How does a small binding surface satisfy a patch that is greasy, acidic and basic all at once? That was the problem posed by our target, the adenylyltransferase AadA C-terminal domain-containing protein from Actinomycetes. Its site offered Pro39 and Leu42 on one helix, Trp113 on another, the acids Glu46, Asp110 and Glu114, the bases Arg120 and Arg121, and a loop running from Ser129 to Ser134.

The binder was a nanobody, a single antibody domain that reaches its target mainly through three loops, CDR1, CDR2 and CDR3. Residues are numbered sequentially along each chain. Everything said here about structure and binding was computed; none of it was measured.

Target sequence: MLITMVLMGGSSVFGPAAGEVLEPVPREDLRAALLDGVPGLLGEVETDTRNVLLTFARIWSTLVTGRIWSKDEAASWALARLPVEHRAVLVRARSIYLGLEDERWDDLQDAVWEHVGYVRRQIQAVSGSGVGYSG

Starting nanobody: QVQLVESGGGLVQAGGSLRLSCAASRSVSRFIVVGWYRQAPGKQRELVADILGKNNTNYADSVKGRFTIARDNAKNTAYLQMNSLKPEDTAVYYCNAVILEDGYLDLWGQGTQVTVSS

Backbone model:
Amino acid sequence: MLITMVLMGGSSVFGPAAGEVLEPVPREDLRAALLDGVPGLLGEVETDTRNVLLTFARIWSTLVTGRIWSKDEAASWALARLPVEHRAVLVRARSIYLGLEDERWDDLQDAVWEHVGYVRRQIQAVSGSGVGYSG
Amino acid sequence: QVQLVESGGGLVQAGGSLRLSCAASRSVSRFIVVGWYRQAPGKQRELVADILGKNNTNYADSVKGRFTIARDNAKNTAYLQMNSLKPEDTAVYYCNAVILEDGYLDLWGQGTQVTVSS
Repeated sequence: MLITMVLMGGSSVFGPAAGEVLEPVPREDLRAALLDGVPGLLGEVETDTRNVLLTFARIWSTLVTGRIWSKDEAASWALARLPVEHRAVLVRARSIYLGLEDERWDDLQDAVWEHVGYVRRQIQAVSGSGVGYSG
Repeated sequence: QVQLVESGGGLVQAGGSLRLSCAASRSVSRFIVVGWYRQAPGKQRELVADILGKNNTNYADSVKGRFTIARDNAKNTAYLQMNSLKPEDTAVYYCNAVILEDGYLDLWGQGTQVTVSS
């Protein structure tokens, strides 16, 4: 069930074993669902840092490519596009996610916010955020 | 139903200064992210400056060194100090904020016109 998987962060309720073809999610609905999650992620940057960083990578990669990515795949996609100064915290988030490092962010909060700011700005640029509202 | 209200726009001579303000309509909001954007006629809206988290600031290259973004969380207000203004800065300026108000809200103001004459 590809449509449901995108809206639910890529987890499938139904496998594709039957070879069924499902109607694609309309692009506007997919973009709206992804963007609706961003404010909550911004509220959790300091309390759920690893998940926030990986989920931003998933949102960004999906908006740019239209393809659903696992957290690990989305991190790799983002690392190939990030400026060098924004890579380290995502590398760490991915390493923690893979079980290769202990979770620790105490001395990295500034770097985390710099990264989040950069990726949020990329998300806004790709989505054309603010275009649909002029007040 | 919190709203963002911009003020401080207007007509100014090149080389002059303006200070834009963005205030939440109620004093109970907490600003997690604040940003100023601008849109000139026929162009896309572009980021001018933002603040995320405690004091992580970013500026567009075209305004770096001339503009300063600030946030006063006690007053639920954000500011954009614009110095050394150029005709190219002419645009409608919009405030964007992510606030905590019984959940997280991503809000936009209605915009304020800035016109820089030569």

In the starting model, the nanobody's Ile32, Val33 and Val98 lay against target Leu42, Leu52 covered Trp113 and Gly117, and Asp50 and Asp106 paired with Arg121 and Arg120. This was the first baseline. Each step below was compared with the best design so far.

### Step 1: Leu52Phe and Asn96Phe

The first step combined Leu52Phe in CDR2 with Asn96Phe in CDR3. Leu52 had rested on target Trp113 and Gly117, while Asn96 had hydrogen-bonded to Arg120.

The pair scored far below the baseline in silico, and the baseline stayed. The model gave no dependable placement for the variant, so its contacts could not be read. One likely cost was polarity: a Phe side chain cannot replace the hydrogen bond made by Asn96. The two substitutions could not be judged separately.

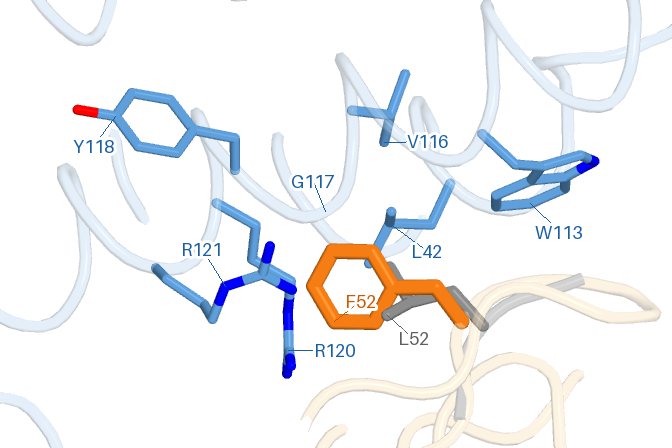
Leu52Phe modelled near target Trp113, Gly117 and Arg121, with the old side chain in gray, the new one in orange and the target residues in blue. Only one of the repeated predictions is pictured each time, with dashes for its possible hydrogen bonds; the discussion ignores those that don't recur across predictions.

### Step 2: Ile32Ser and Val98Ile

Next came Ile32Ser in CDR1 and Val98Ile in CDR3. Ile32 had made greasy contact with target Leu42; Val98 had touched both Pro39 and Leu42.

Predicted affinity decreased sharply, and the baseline was kept. Ile98 still covered Pro39 and Leu42, but Ser32 now hydrogen-bonded to the backbone of Leu42. The whole nanobody shifted, and Tyr37 lost its hydrogen bond to Gln124. Small, polar Ser was probably a poorer match for the Leu42 side chain than Ile, although the paired design leaves the share of blame open.

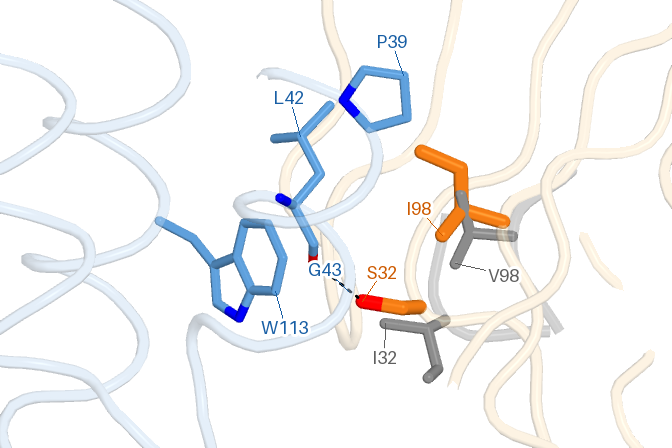
Ile32Ser and Val98Ile beside target Pro39, Leu42 and Trp113.

### Step 3: Val33Ser and Asn58Gly

This step trimmed two side chains: Val33Ser in CDR1, which had met target Leu42, and Asn58Gly in CDR2, which had lain against Arg121.

The result was a large predicted loss, so the baseline did not change. Ser33 and Gly58 kept only marginal contact with those same residues. The pose moved, and Asn96 lost its hydrogen bond to Arg120. New salt bridges, from Arg30 to target Glu46 and from Asp50 to Arg120, did not rescue the score. Lost side-chain surface is a reasonable inference for the pair as a whole.

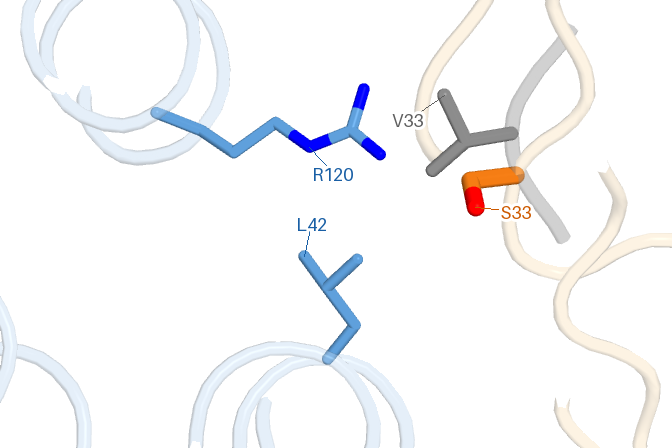
Val33Ser facing target Leu42 and Arg120.

### Step 4: Gly53Glu and Asn96Gln

Here the substitutions were Gly53Glu in CDR2 and Asn96Gln in CDR3. Gly53 had only grazed target Trp113, and Asn96 held its hydrogen bond to Arg120.

The variant underperformed the baseline by a wide margin in silico and was set aside. Gln96 preserved the hydrogen bond, and Glu53 gained contact with Trp113. But Glu53 also sat close to target Glu46, and the Asp106 salt bridge with Arg120 disappeared. Repulsion between like charges may have contributed.

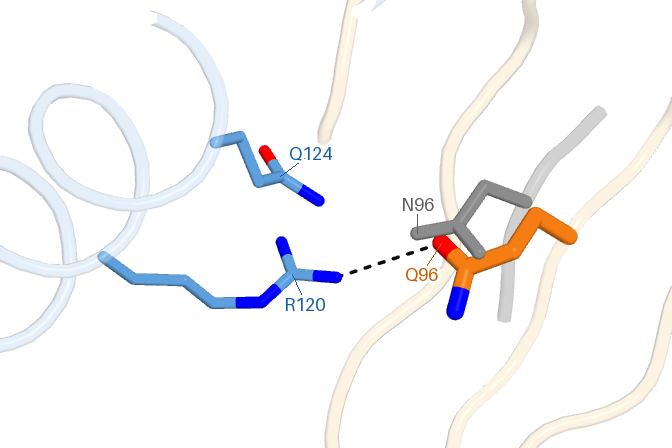
Asn96Gln near target Arg120 and Gln124.

### Step 5: Ile32Leu and Asn58Tyr

Two positions returned with different replacements: Ile32Leu, against target Leu42, and Asn58Tyr, against Arg121.

This time the variant scored above the baseline, a plain predicted gain, and both substitutions were carried forward. Leu32 stayed on Leu42 and Tyr58 stayed on Arg121. Nearby, Asn56 gained a hydrogen bond to target Glu114, while Arg45 lost its packing against Gly130. Tyr probably offered Arg121 a broader surface than Asn had, but the gain belongs to the pair.

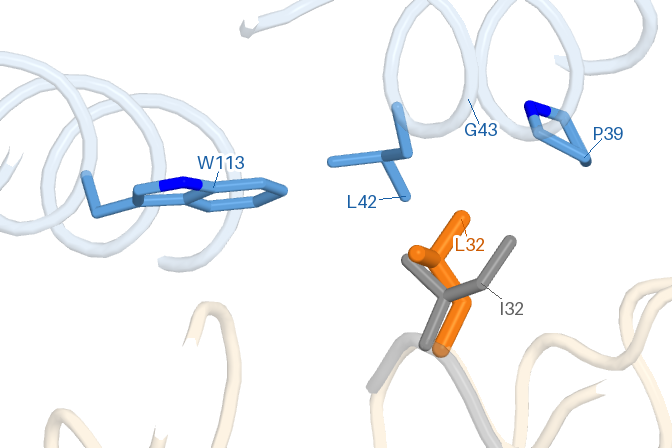
Ile32Leu alongside target Leu42, with Pro39, Gly43 and Trp113 nearby.

### Step 6: Leu52Tyr and Asp102Gly

From that new baseline, Leu52Tyr changed the CDR2 residue lying over target Trp113 and Gly117. Asp102Gly altered a CDR3 residue with no steady contact.

Predicted affinity increased again, and this design became the baseline. Tyr52 kept both neighbors and added Glu114, through packing and a hydrogen bond. Asn56 also gained a hydrogen bond to Asp110. An aromatic side chain with a polar hydroxyl plausibly suited this mix of Trp and acid. Gly102 still touched nothing steadily, so the contacts do not reveal whether it helped.

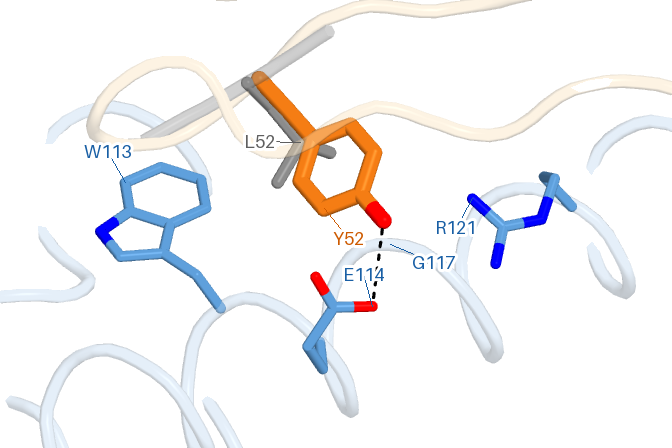
Leu52Tyr over target Trp113, Glu114 and Gly117.

### Step 7: Asp50Glu and Tyr104Phe

Asp50Glu lengthened the CDR2 acid that paired with target Arg121. Tyr104Phe removed a hydroxyl from a CDR3 residue resting on Pro39, Gly40 and Gly43.

The outcome was a predicted loss, and the baseline held. On paper, the direct contacts looked sound: Glu50 bridged to both Arg120 and Arg121, and Phe104 covered the same three residues. What vanished was the Asn96 hydrogen bond to Arg120. That may have mattered, but the contacts do not fully explain the drop.

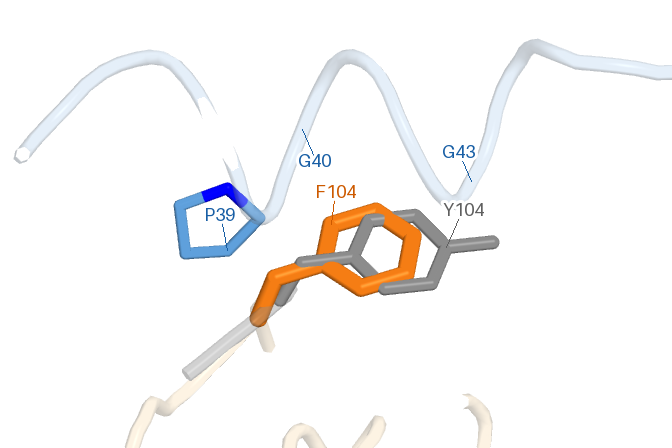
Tyr104Phe against target Pro39, Gly40 and Gly43.

### Step 8: Arg30Gln and Tyr52Pro

Arg30Gln changed a CDR1 residue without steady contacts. Tyr52Pro replaced the side chain that packed on target Trp113, Glu114 and Gly117 and hydrogen-bonded to Glu114.

In silico, the variant fell below the baseline and was not carried forward. Pro52 touched only Gly117, and Asn56 lost its hydrogen bond to Asp110. Losing the aromatic ring and hydroxyl is the likeliest reason, since Gln30, like Arg30, made no steady contact.

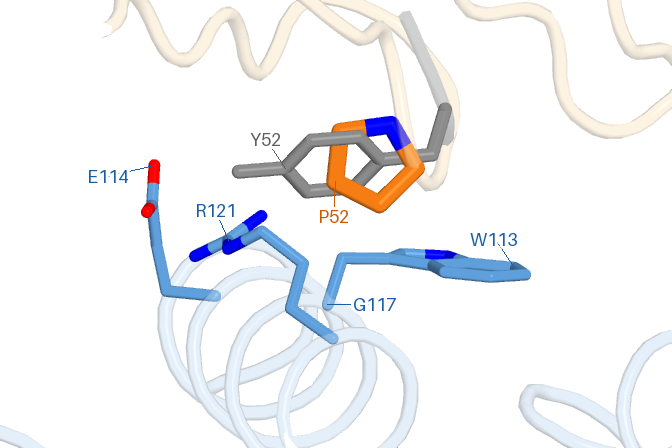
Tyr52Pro near target Trp113, Glu114 and Gly117.

### Step 9: Gly53Val and Val98Met

Gly53Val added bulk in CDR2, where Gly53 had barely reached target Trp113. Val98Met changed the CDR3 residue lying on Pro39 and Leu42.

A steep predicted loss followed, leaving the baseline in place. The model could not place this variant reliably, so there were no trustworthy new contacts to interpret and no sound basis for blaming one substitution over the other.

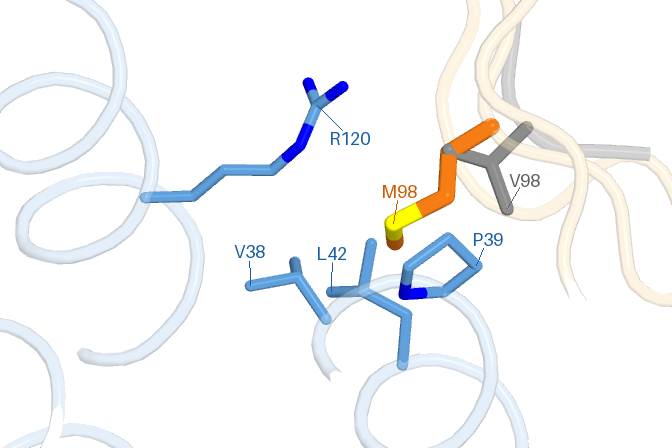
Val98Met modelled near target Pro39 and Leu42.

### Step 10: Gly53Pro and Lys54Arg

The next pair sat side by side in CDR2: Gly53Pro, at the edge of target Trp113, and Lys54Arg, where Lys54 had formed a salt bridge with Glu46.

The variant outperformed the baseline in silico and replaced it. Pro53 now packed on Trp113. Arg54 exchanged Glu46 for a salt bridge with Asp110 and also covered Gln109 and Trp113. Tyr52 gave up Glu114 for packing and a hydrogen bond with Arg120. A plausible reason is that Arg54 combined positive charge with broad contact, though Pro53 may have shared in the gain.

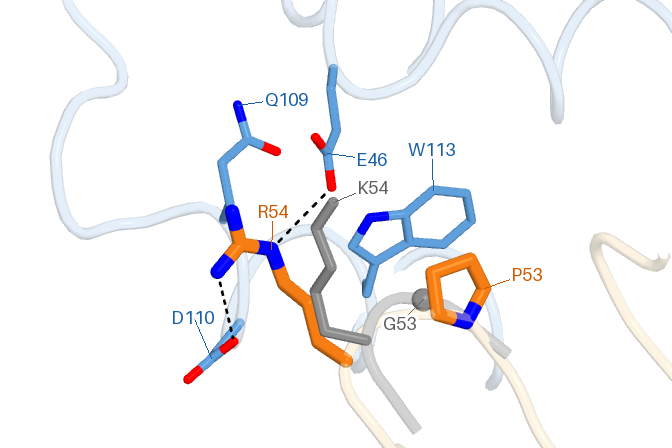
Gly53Pro and Lys54Arg around target Gln109, Asp110 and Trp113.

### Step 11: Tyr52Asp and Arg54Phe

Both substitutions fell in the same loop. Tyr52Asp altered the residue now touching target Trp113, Gly117 and Arg120; Arg54Phe altered the one bridging to Asp110.

Predicted affinity decreased, and the baseline remained. Asp52 kept only Trp113. Phe54 still packed on Gln109, Asp110 and Trp113 but, being uncharged, could not maintain the salt bridge. The pose shifted as well. Lost aromatic surface at 52 and lost charge at 54 are both reasonable suspects.

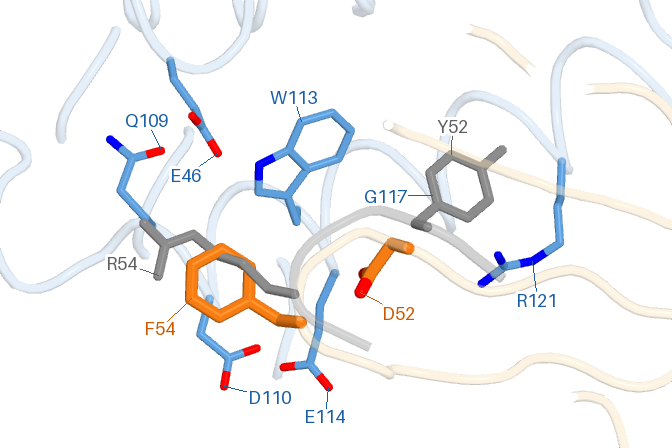
Tyr52Asp and Arg54Phe near target Asp110, Trp113 and Gly117.

### Step 12: Val33Ser and Tyr52Val

Val33Ser came back in a new background, where Val33 only brushed target Leu42 and Arg120. Tyr52Val accompanied it, replacing the side chain on Trp113, Gly117 and Arg120.

The pair brought a predicted loss and was dropped. Ser33 gained a hydrogen bond to Arg120, but Val52 retained only Trp113, and Asp106 lost its salt bridge with Arg120. The smaller, nonpolar Val probably could not replace what Tyr52 had supplied.

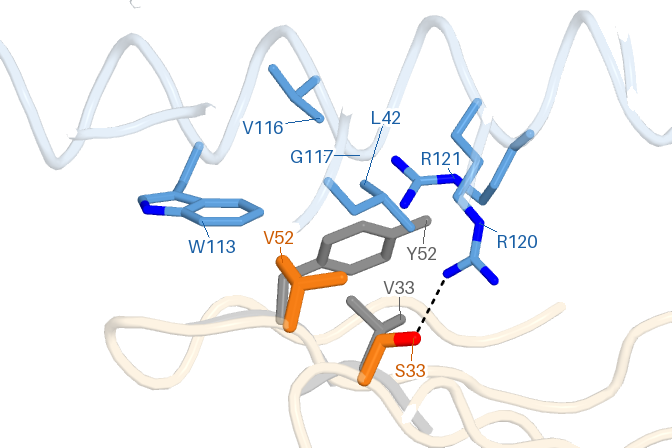
Val33Ser and Tyr52Val beside target Leu42, Trp113 and Arg120.

### Step 13: Tyr52Phe and Val98Tyr

Tyr52Phe kept the ring over target Trp113, Gly117 and Arg120 but removed the hydroxyl. Val98Tyr enlarged the residue on Pro39 and Leu42.

The variant scored far below the baseline, which therefore stood. Phe52 preserved the packing but not the hydrogen bond to Arg120. Tyr98 added a hydrogen bond to the backbone of Pro39, yet Leu32 lost Leu42 and Asp106 lost Arg120. The larger Tyr98 may have disturbed its surroundings; its effect cannot be separated from the missing hydroxyl at 52.

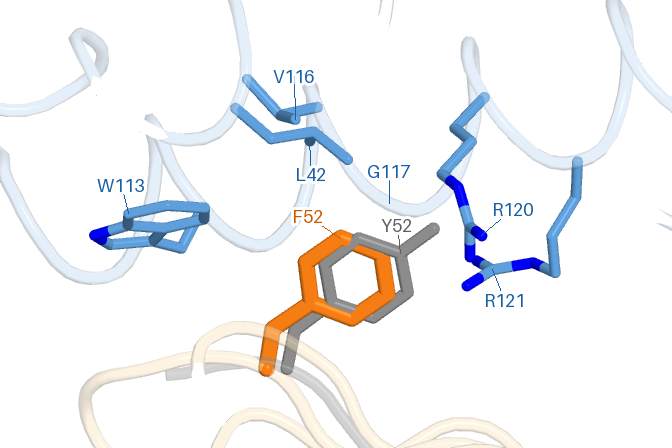
Tyr52Phe over target Trp113, Gly117 and Arg120.

### Step 14: Leu32Met and Pro53Glu

Leu32Met changed the CDR1 contact with target Leu42, while Pro53Glu changed the CDR2 contact with Trp113.

Another predicted loss resulted, with no change to the baseline. Met32 and Glu53 each made only faint contact. Arg30 gained a hydrogen bond to the backbone of Gly43, but Asp50 lost its salt bridge with Arg121, and Arg54 lost its packing on Gln109 and Asp110. Weaker nonpolar contact is a likely contributor.

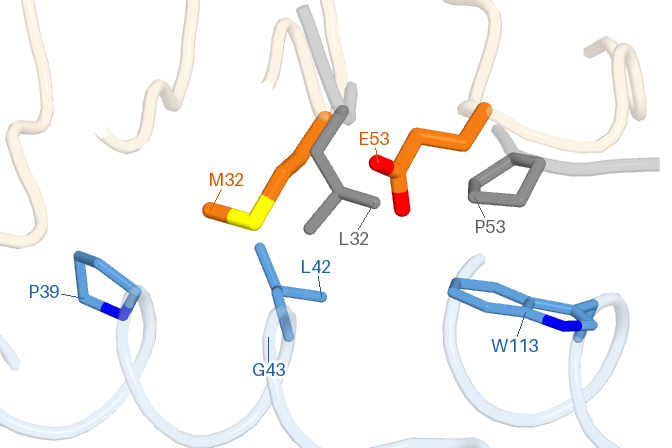
Leu32Met and Pro53Glu near target Leu42 and Trp113.

### Step 15: Arg54Tyr and Leu105Val

Arg54Tyr replaced the residue that packed on target Gln109, Asp110 and Trp113 and bridged to Asp110. Leu105Val trimmed a CDR3 residue that scarcely met Pro39.

The predicted score was essentially unchanged, so the baseline was retained. Tyr54 covered the same three residues without the salt bridge, and Val105 remained marginal. Asn56 gained a hydrogen bond to Asp110, and Leu32 reached Trp113. These gains may have offset the lost charge pairing.

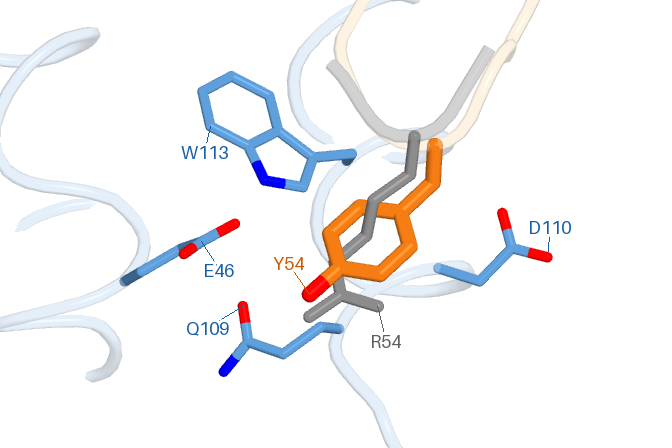
Arg54Tyr against target Gln109, Asp110 and Trp113.

### The design that remained

The best design overall was the one from step 10. It carried Ile32Leu, Leu52Tyr, Gly53Pro, Lys54Arg, Asn58Tyr and Asp102Gly, and it scored far above the starting nanobody in silico.

Final nanobody: QVQLVESGGGLVQAGGSLRLSCAASRSVSRFLVVGWYRQAPGKQRELVADIYPRNNTYYADSVKGRFTIARDNAKNTAYLQMNSLKPEDTAVYYCNAVILEGGYLDLWGQGTQVTVSS

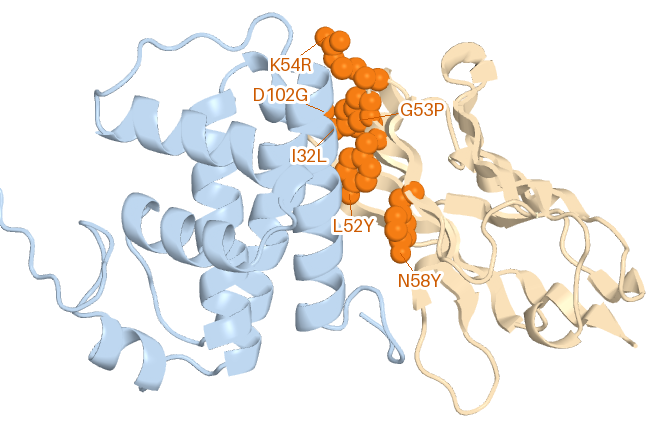
The whole final complex, with the target in pale blue, the nanobody in pale orange and the side chains that differ from the start as orange spheres.

### What this target wants from a binder

The predictions favored Tyr at nanobody position 52, where an aromatic ring and hydroxyl could serve target Trp113 and its polar neighbors. Pro, Asp and Val all appeared in losing pairs. Phe did too, but alongside Val98Tyr, so the hydroxyl's own value remains uncertain.

Position 54 favored a side chain broad enough to cover Gln109, Asp110 and Trp113. Arg added a salt bridge, yet Tyr scored about equally in its pair, so charge did not look essential. At 53, Pro was favored, while Glu and Val belonged to losing pairs.

Against Leu42 and Pro39, the predictions favored Leu32 and compact Val98. Ser or Met at 32, and Ile, Met or Tyr at 98, came only in losing combinations. Tyr58 was the favored partner for Arg121.

Asp50 and Asp106 answered the target's two arginines, and Asn96 added a hydrogen bond to Arg120. Several losing designs broke one of these links, so they seem worth protecting. In the framework, Tyr37 and Arg45 engaged Gln124 and the 129–133 loop, but neither was varied.

The main things to avoid were extra negative charge near Glu46, shrinking the side chain at 52, and judging a design by one new contact while older ones slipped away.